Designing a minibinder for an Actinomycetes maltose acetyltransferase domain-containing protein

Target sequence: MPDERTMRERMLAGDLYLADDPQIGADSRRALGLAHRINHTDPTDSATLRELFTELLGHYGDGAEIRPPFQCDYGYQTSFGARSFANFGLVVLDVATVTIGKDVQIGPGVQLLTATHPLEPGPRRDKWEAAEPITIATTSGWVAGSSSAPA

Starting binder sequence: MELYPYTRTLIYVKGKHRSRAQAIATAKDREGRTVKVDLRAEVKDFEDAERLAREAVRRLGELLR

The predicted pose of the binder on its target:
């Protein structure tokens, strides 16, 4: 069957897509605008930051905290789970979905890059891109030590 | 049988043709040192990635004395 999907639909499905599409461009500008507001908000104004992250991200869980600065491609493909924390400088290139579960701790300067190559900074060219979804999940428990293991 | 609290983090990257996982299991030993097992592998799916994470915890237990 012919592929009649938009470039956005192709991107969301994890298929090849052309990134200079006008609708994808509008999504990117929306995310840039919200990230700009986040990064110019008083970092102690937790209520405003929560509102902005809730608007920007596909999911922003209860008790979640992201310390600005923050950047992303789209925002709506990123889920940031309850009580998770990200330190300064988180970058999320969510061309494919990025799912951060509950209670995850992310150190400073972490980059979650779903794309397999960076966008060229020079003159724009049409090129096909693909992206790989990322899931990060943290759990806790109890484990028996090796004092019971003969090896 | 001494029990140690641990944290494990699973990073799963779903590829179109191949998927990858990284599983990191961390605990403190009896002397308070951080002990960590960090496993990386190609995996078939998320359930296979979870198996890698369980293996990381199993190996962590072998290092805790």
């Amino acid at each position: 069957m012919p592929d009649e999907r938009t470039m956005r639909e192709r991107m969301l499905a994890g298929d090849l897509y052309l990134a200079d599409d006008p609708q994808i461009g509008a999504d990117s500008r929306r995310a840039l605008g919200l990230a700009h507001r986040i990064n110019h908000t008083d970092p102690t104004d937790s209520a405003t930051l929560r509102e902005l992250f809730t608007e920007l991200l596909g999911h922003y869980g209860d008790g979640a905290e992201i310390r600005p600065p923050f950047q992303c491609d789209y925002g709506y493909q990123t889920s940031f789970g309850a009580r998770s924390f990200a330190n300064f400088g988180l970058v999320v290139l969510d061309v494919a979905t990025v799912t951060i579960g509950k209670d995850v701790q992310i150190g400073p300067g972490v980059q979650l890059l779903t794309a397999t190559h960076p966008l060229e900074p020079g003159p724009r060219r049409d090129k096909w891109e693909a992206a790989e979804p990322i899931t990060i999940a943290t759990t806790s428990g109890w484990v028996a030590g090796s004092s019971s293991a003969p090896a | 049988m001494e029990l140690y609290p641990y944290t494990r983090t699973l990073i799963y990257v779903k590829g179109k043709h191949r998927s990858r996982a990284q599983a990191i299991a961390t605990a403190k030993d009896r002397e308070g040192r951080t002990v960590k097992v960090d496993l990386r592998a190609e995996v078939k799916d998320f359930e296979d990635a979870e198996r890698l994470a369980r293996e990381a915890v199993r190996r962590l237990g072998e290092l805790l004395r």

None of these binders was made or assayed, so every structure and binding outcome is a prediction.

Round 1. What is the expected binding outcome of P5->D, in the binder's first strand? Result: Probably diminished binding. P5 rests against target W142, whereas the aspartate variant cannot be placed reliably on the target. A short, charged side chain may be a poor partner for that aromatic ring. The starting design remains the template, the best design so far, on which substitutions are made.

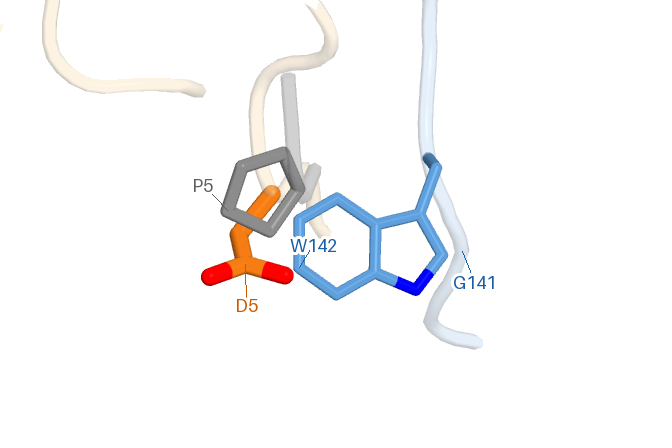
P5->D beside target G141 and W142, with the old side chain gray, the new one orange and target residues blue. Throughout, dashed lines are the polar contacts of just the one model drawn; only those that persist from model to model count as bonds in the text.

Round 2. Is the first-strand variant L10->E worth pursuing for binding? Result: No, it is predicted to bind far worse. L10 forms a backbone hydrogen bond with target A137, and the variant has no dependable binding position. Since that bond needs no particular side chain, glutamate may act indirectly, perhaps by unsettling the strand.

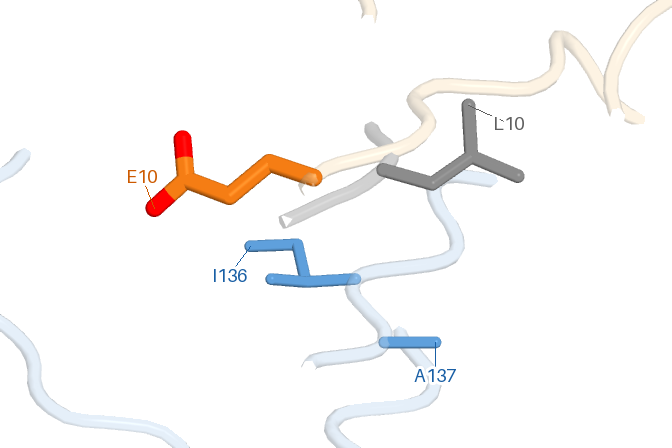
L10->E, overlaid on the earlier design's pose, with target I136 and A137.

Round 3. True or false: the variant with P5->E and R8->V, both in the first strand, binds less tightly than the template. Result: False; it is predicted to bind far more tightly and becomes the template. E5 lies against target W142, as proline did. V8 keeps the backbone bond and packing with target T139 but loses arginine's additional hydrogen bond. Valine favors strands, and glutamate fits them better than proline or aspartate, so a more regular strand may be the reason. Neither substitution can be credited alone.

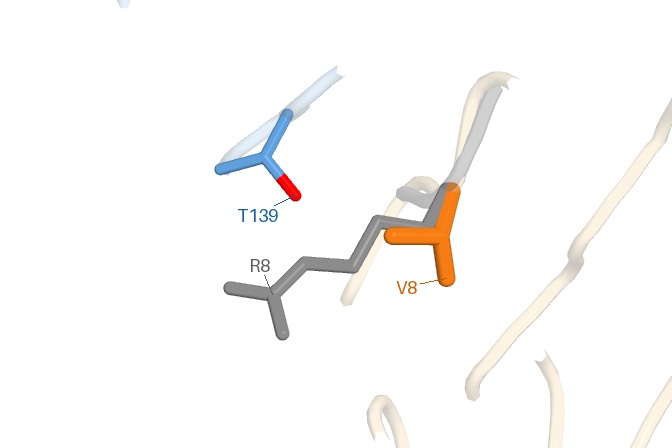
R8->V beside target T139.

Round 4. Does Y4->F, in the first strand, help or harm binding? Result: It helps, by prediction, and joins the template. Both residues form a backbone bond with target V143 and lie against target G145. The hydroxyl appears dispensable, but the unchanged contacts do not explain the gain.

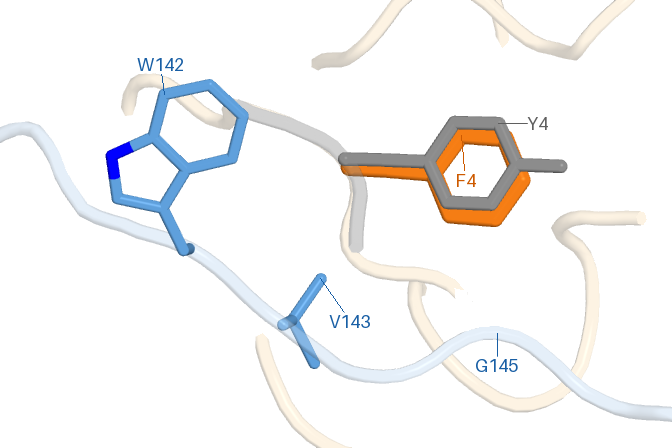
Y4->F with target W142, V143 and G145.

Round 5. What is the expected outcome of R20->T with Q22->R, in the binder's second strand? Result: Probably weaker binding. T20 cannot keep arginine's salt bridge to target E132, and position 22 has no lasting target contact before or after. Binder L3 also loses its packing against target W142. The lost charge pair is a plausible cause, though the substitutions are not separated.

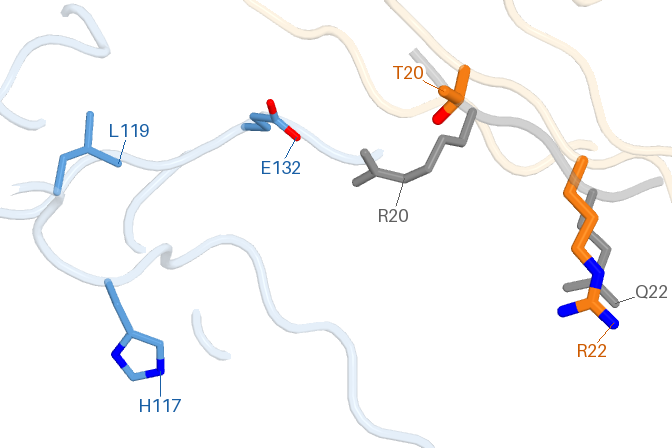
R20->T and Q22->R with target H117, L119 and E132.

Round 6. Is F4->L with V13->S, toward opposite ends of the first strand, worth pursuing? Result: No, modelled binding is far worse. L4 retains the contacts with target V143 and G145, but S13 only grazes target E132, P133 and I134, where valine packed against E132. Binder L3, V57 and G61 also lose their respective contacts with target A144, V143 and S146. This suggests a wider loosening, to which either substitution could contribute.

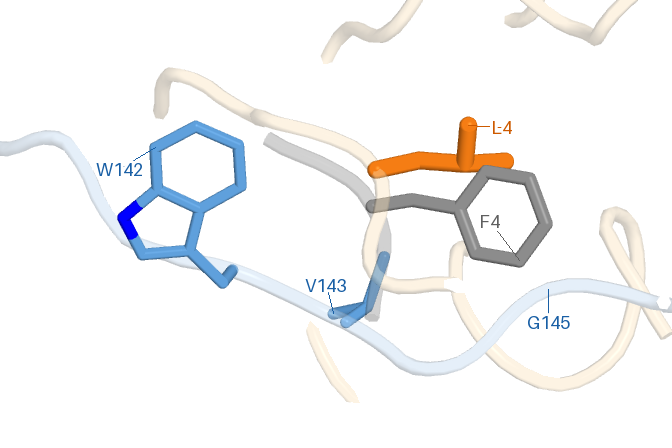
F4->L with target W142, V143 and G145.

Round 7. True or false: G61->W in the binder's helix, with L64->Y in the following loop, weakens binding. Result: True, and the predicted loss is large. Both original residues form backbone bonds with target S146, while the variant finds no convincing placement. Bulky rings may prevent the close approach those bonds need.

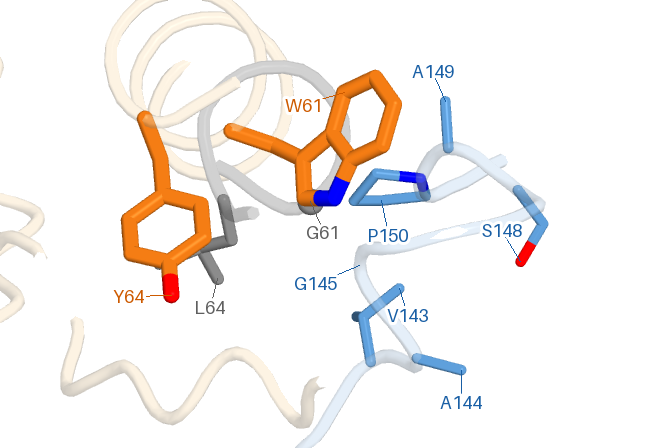
G61->W and L64->Y with target V143 to G145 and S148 to P150.

Round 8. Does I11->M in the first strand, with K16->F in the next loop, help or harm binding? Result: It harms predicted binding. M11 keeps isoleucine's packing against target I136 and adds target I134, which binder V13 now reaches too. F16 meets target L119 and A130, whereas lysine only brushed target E132. The added contacts do not explain the decline, and they show that more contact need not mean a better design.

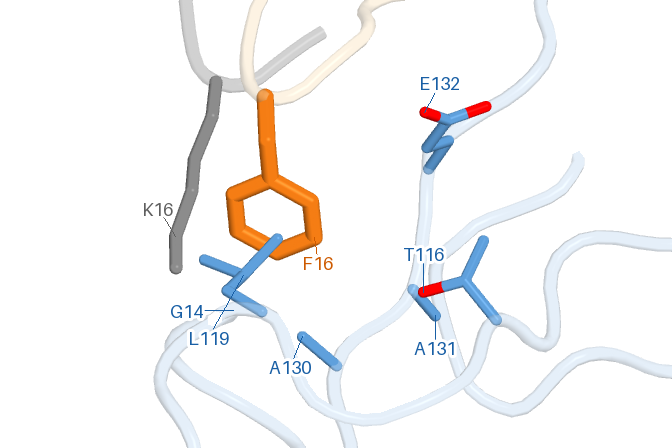
K16->F with target residues including L119, A130 and E132.

Round 9. What is the expected binding outcome of Y12->Q, in the first strand? Result: Probably much diminished binding. Y12 both packs against target T135 and bonds to its backbone, and with glutamine the binder's position becomes uncertain. The broad ring may support strand pairing in a way that a flexible polar side chain cannot.

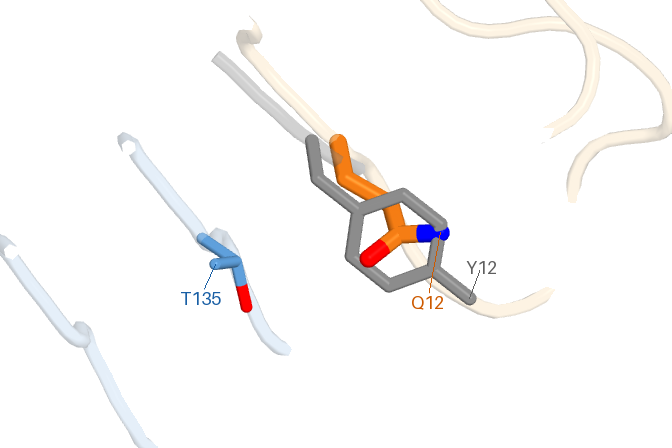
Y12->Q beside target T135.

Round 10. Is the first-strand variant T9->S worth pursuing? Result: No, it is computed to bind far worse. Both residues hydrogen-bond to target T138, so the contacts leave the loss unexplained. Serine keeps the hydroxyl but lacks threonine's methyl branch, which may help hold the strand extended.

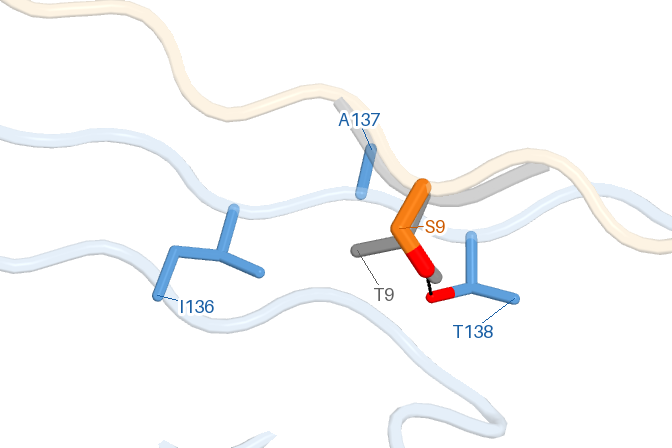
T9->S with target I136, A137 and T138.

Round 11. True or false: the variant with F4->I and L10->R, both in the first strand, binds less tightly than the template. Result: True, far less tightly by prediction. F4 and L10 pair with the backbone of target V143 and A137 respectively, but no trustworthy arrangement emerges for the variant. Charge at position 10 may again be unwelcome, as in round 2, although losing the ring at position 4 could also matter.

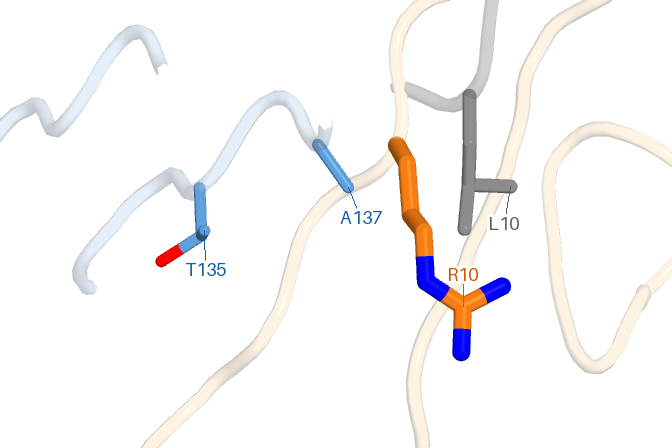
L10->R with target T135 and A137.

Round 12. Does R65->K, at the binder's C-terminus, help or harm binding? Result: Neither, really; predicted binding is about the same, and the template keeps arginine. R65 lies against target P150, while lysine only skims target S146. That terminal packing seems to contribute little.

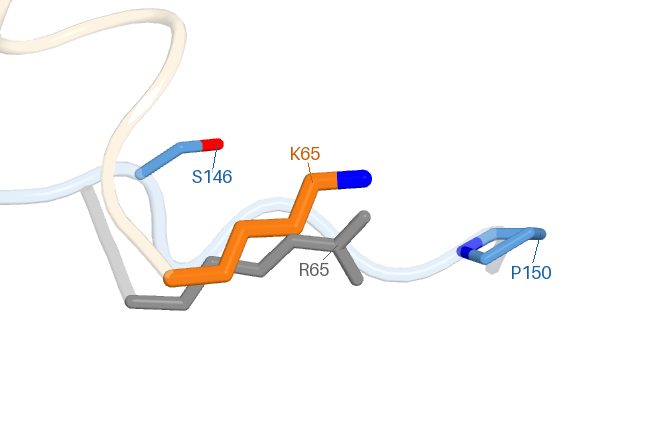
R65->K with target S146 and P150.

Round 13. What is the expected outcome of V8->S in the first strand with R20->Y in the second? Result: Probably much weaker binding. S8 keeps the backbone bond to target T139 but loses valine's packing, and Y20 gives up the salt bridge to target E132 without gaining a stable contact. As in round 5, removing R20 accompanies a decline, but serine may share responsibility.

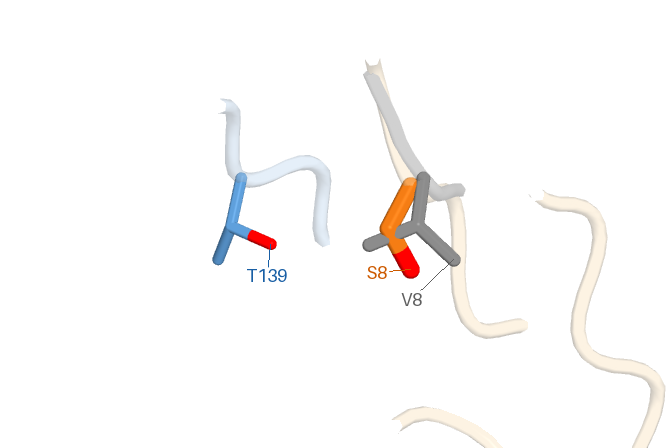
V8->S beside target T139.

Round 14. Is L10->M with I11->N, at neighboring first-strand positions, worth pursuing? Result: No, it is expected to bind far worse. M10 preserves the backbone bond to target A137. N11 makes only glancing contact with target T135 and I136, where isoleucine packed against I136. A polar amide probably suits that hydrophobic partner poorly, though an effect of methionine cannot be excluded.

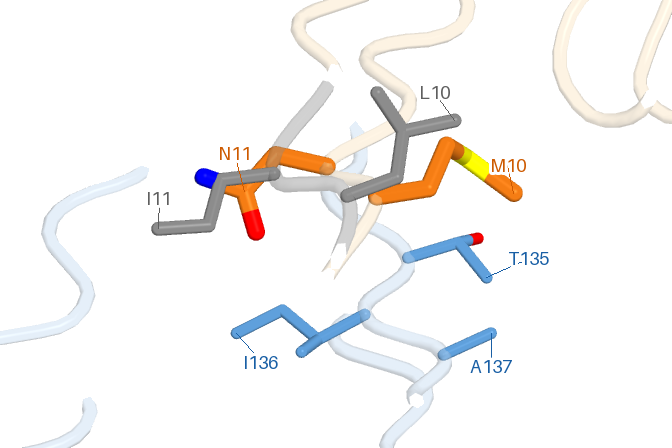
L10->M and I11->N with target T135, I136 and A137.

Round 15. True or false: Y12->L in the first strand, with L64->F in the terminal loop, weakens binding. Result: True; modelled binding falls sharply. L12 keeps the backbone bond to target T135 but loses the packing. F64 rests against target G145 and loses leucine's backbone bond to target S146. Either loss could matter, and together with round 9 this suggests that tyrosine's ring is useful at position 12.

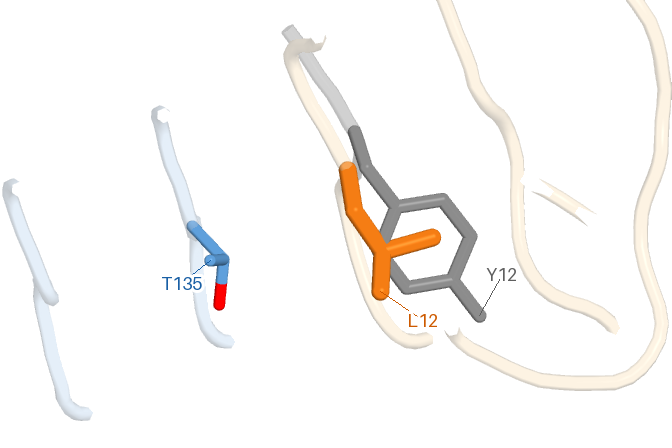
Y12->L beside target T135.

Round 16. Does V8->A, in the first strand, help or harm binding? Result: Neither; predicted binding is roughly equal, and valine stays. A8 keeps the backbone bond to target T139 without valine's packing. That packing therefore seems dispensable, and its loss alone is unlikely to explain round 13.

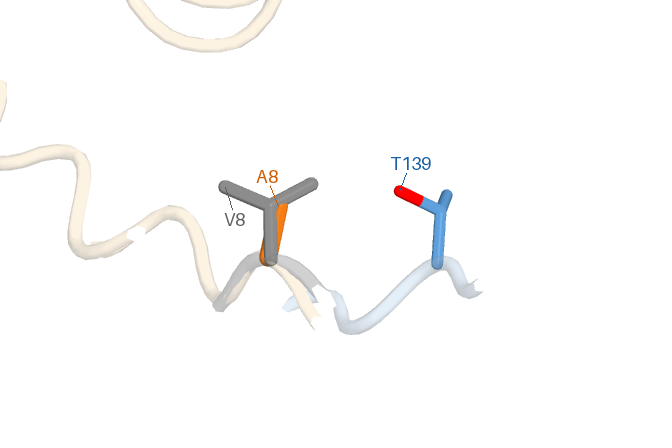
V8->A beside target T139.

The best design is the template from round 4, which carries Y4->F, P5->E and R8->V. It is predicted to bind far better than the starting design, and its interface is modelled with confidence.

Final binder sequence: MELFEYTVTLIYVKGKHRSRAQAIATAKDREGRTVKVDLRAEVKDFEDAERLAREAVRRLGELLR

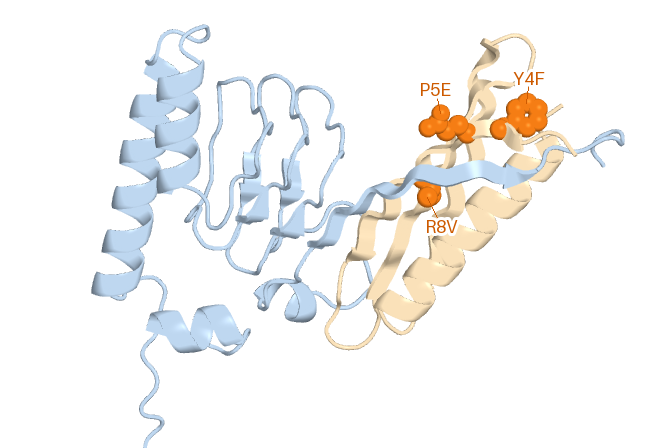
The final complex, with the target pale blue, the binder pale orange and side chains that differ from the start as orange spheres.

The predictions favor a binder that pairs a strand with the target's backbone from P133 to G145. The even-numbered binder residues from E2 to K14 supply the backbone hydrogen bonds. Along this stretch, phenylalanine is preferred to tyrosine at position 4, leucine to glutamate at 10, and tyrosine to glutamine at 12. Threonine at 9, bonding to target T138, is strongly preferred to serine. Glutamate at 5 and valine at 8 are favored as a pair, and alanine serves about equally at 8. Binder Y6 lies along target S140 to V143, but no alternative is tried there.

Paired substitutions give less certain support for keeping binder I11 against target I136, V13 against target E132, and the positive R20 within reach of that same glutamate. They also favor retaining binder G61 and L64, whose backbones bond to target S146. The predictions argue against aspartate at position 5, charge at 10, polar replacements at 11 to 13, and bulky rings at 61 and 64. Even a substitution that preserves or adds contacts can weaken predicted binding to this target.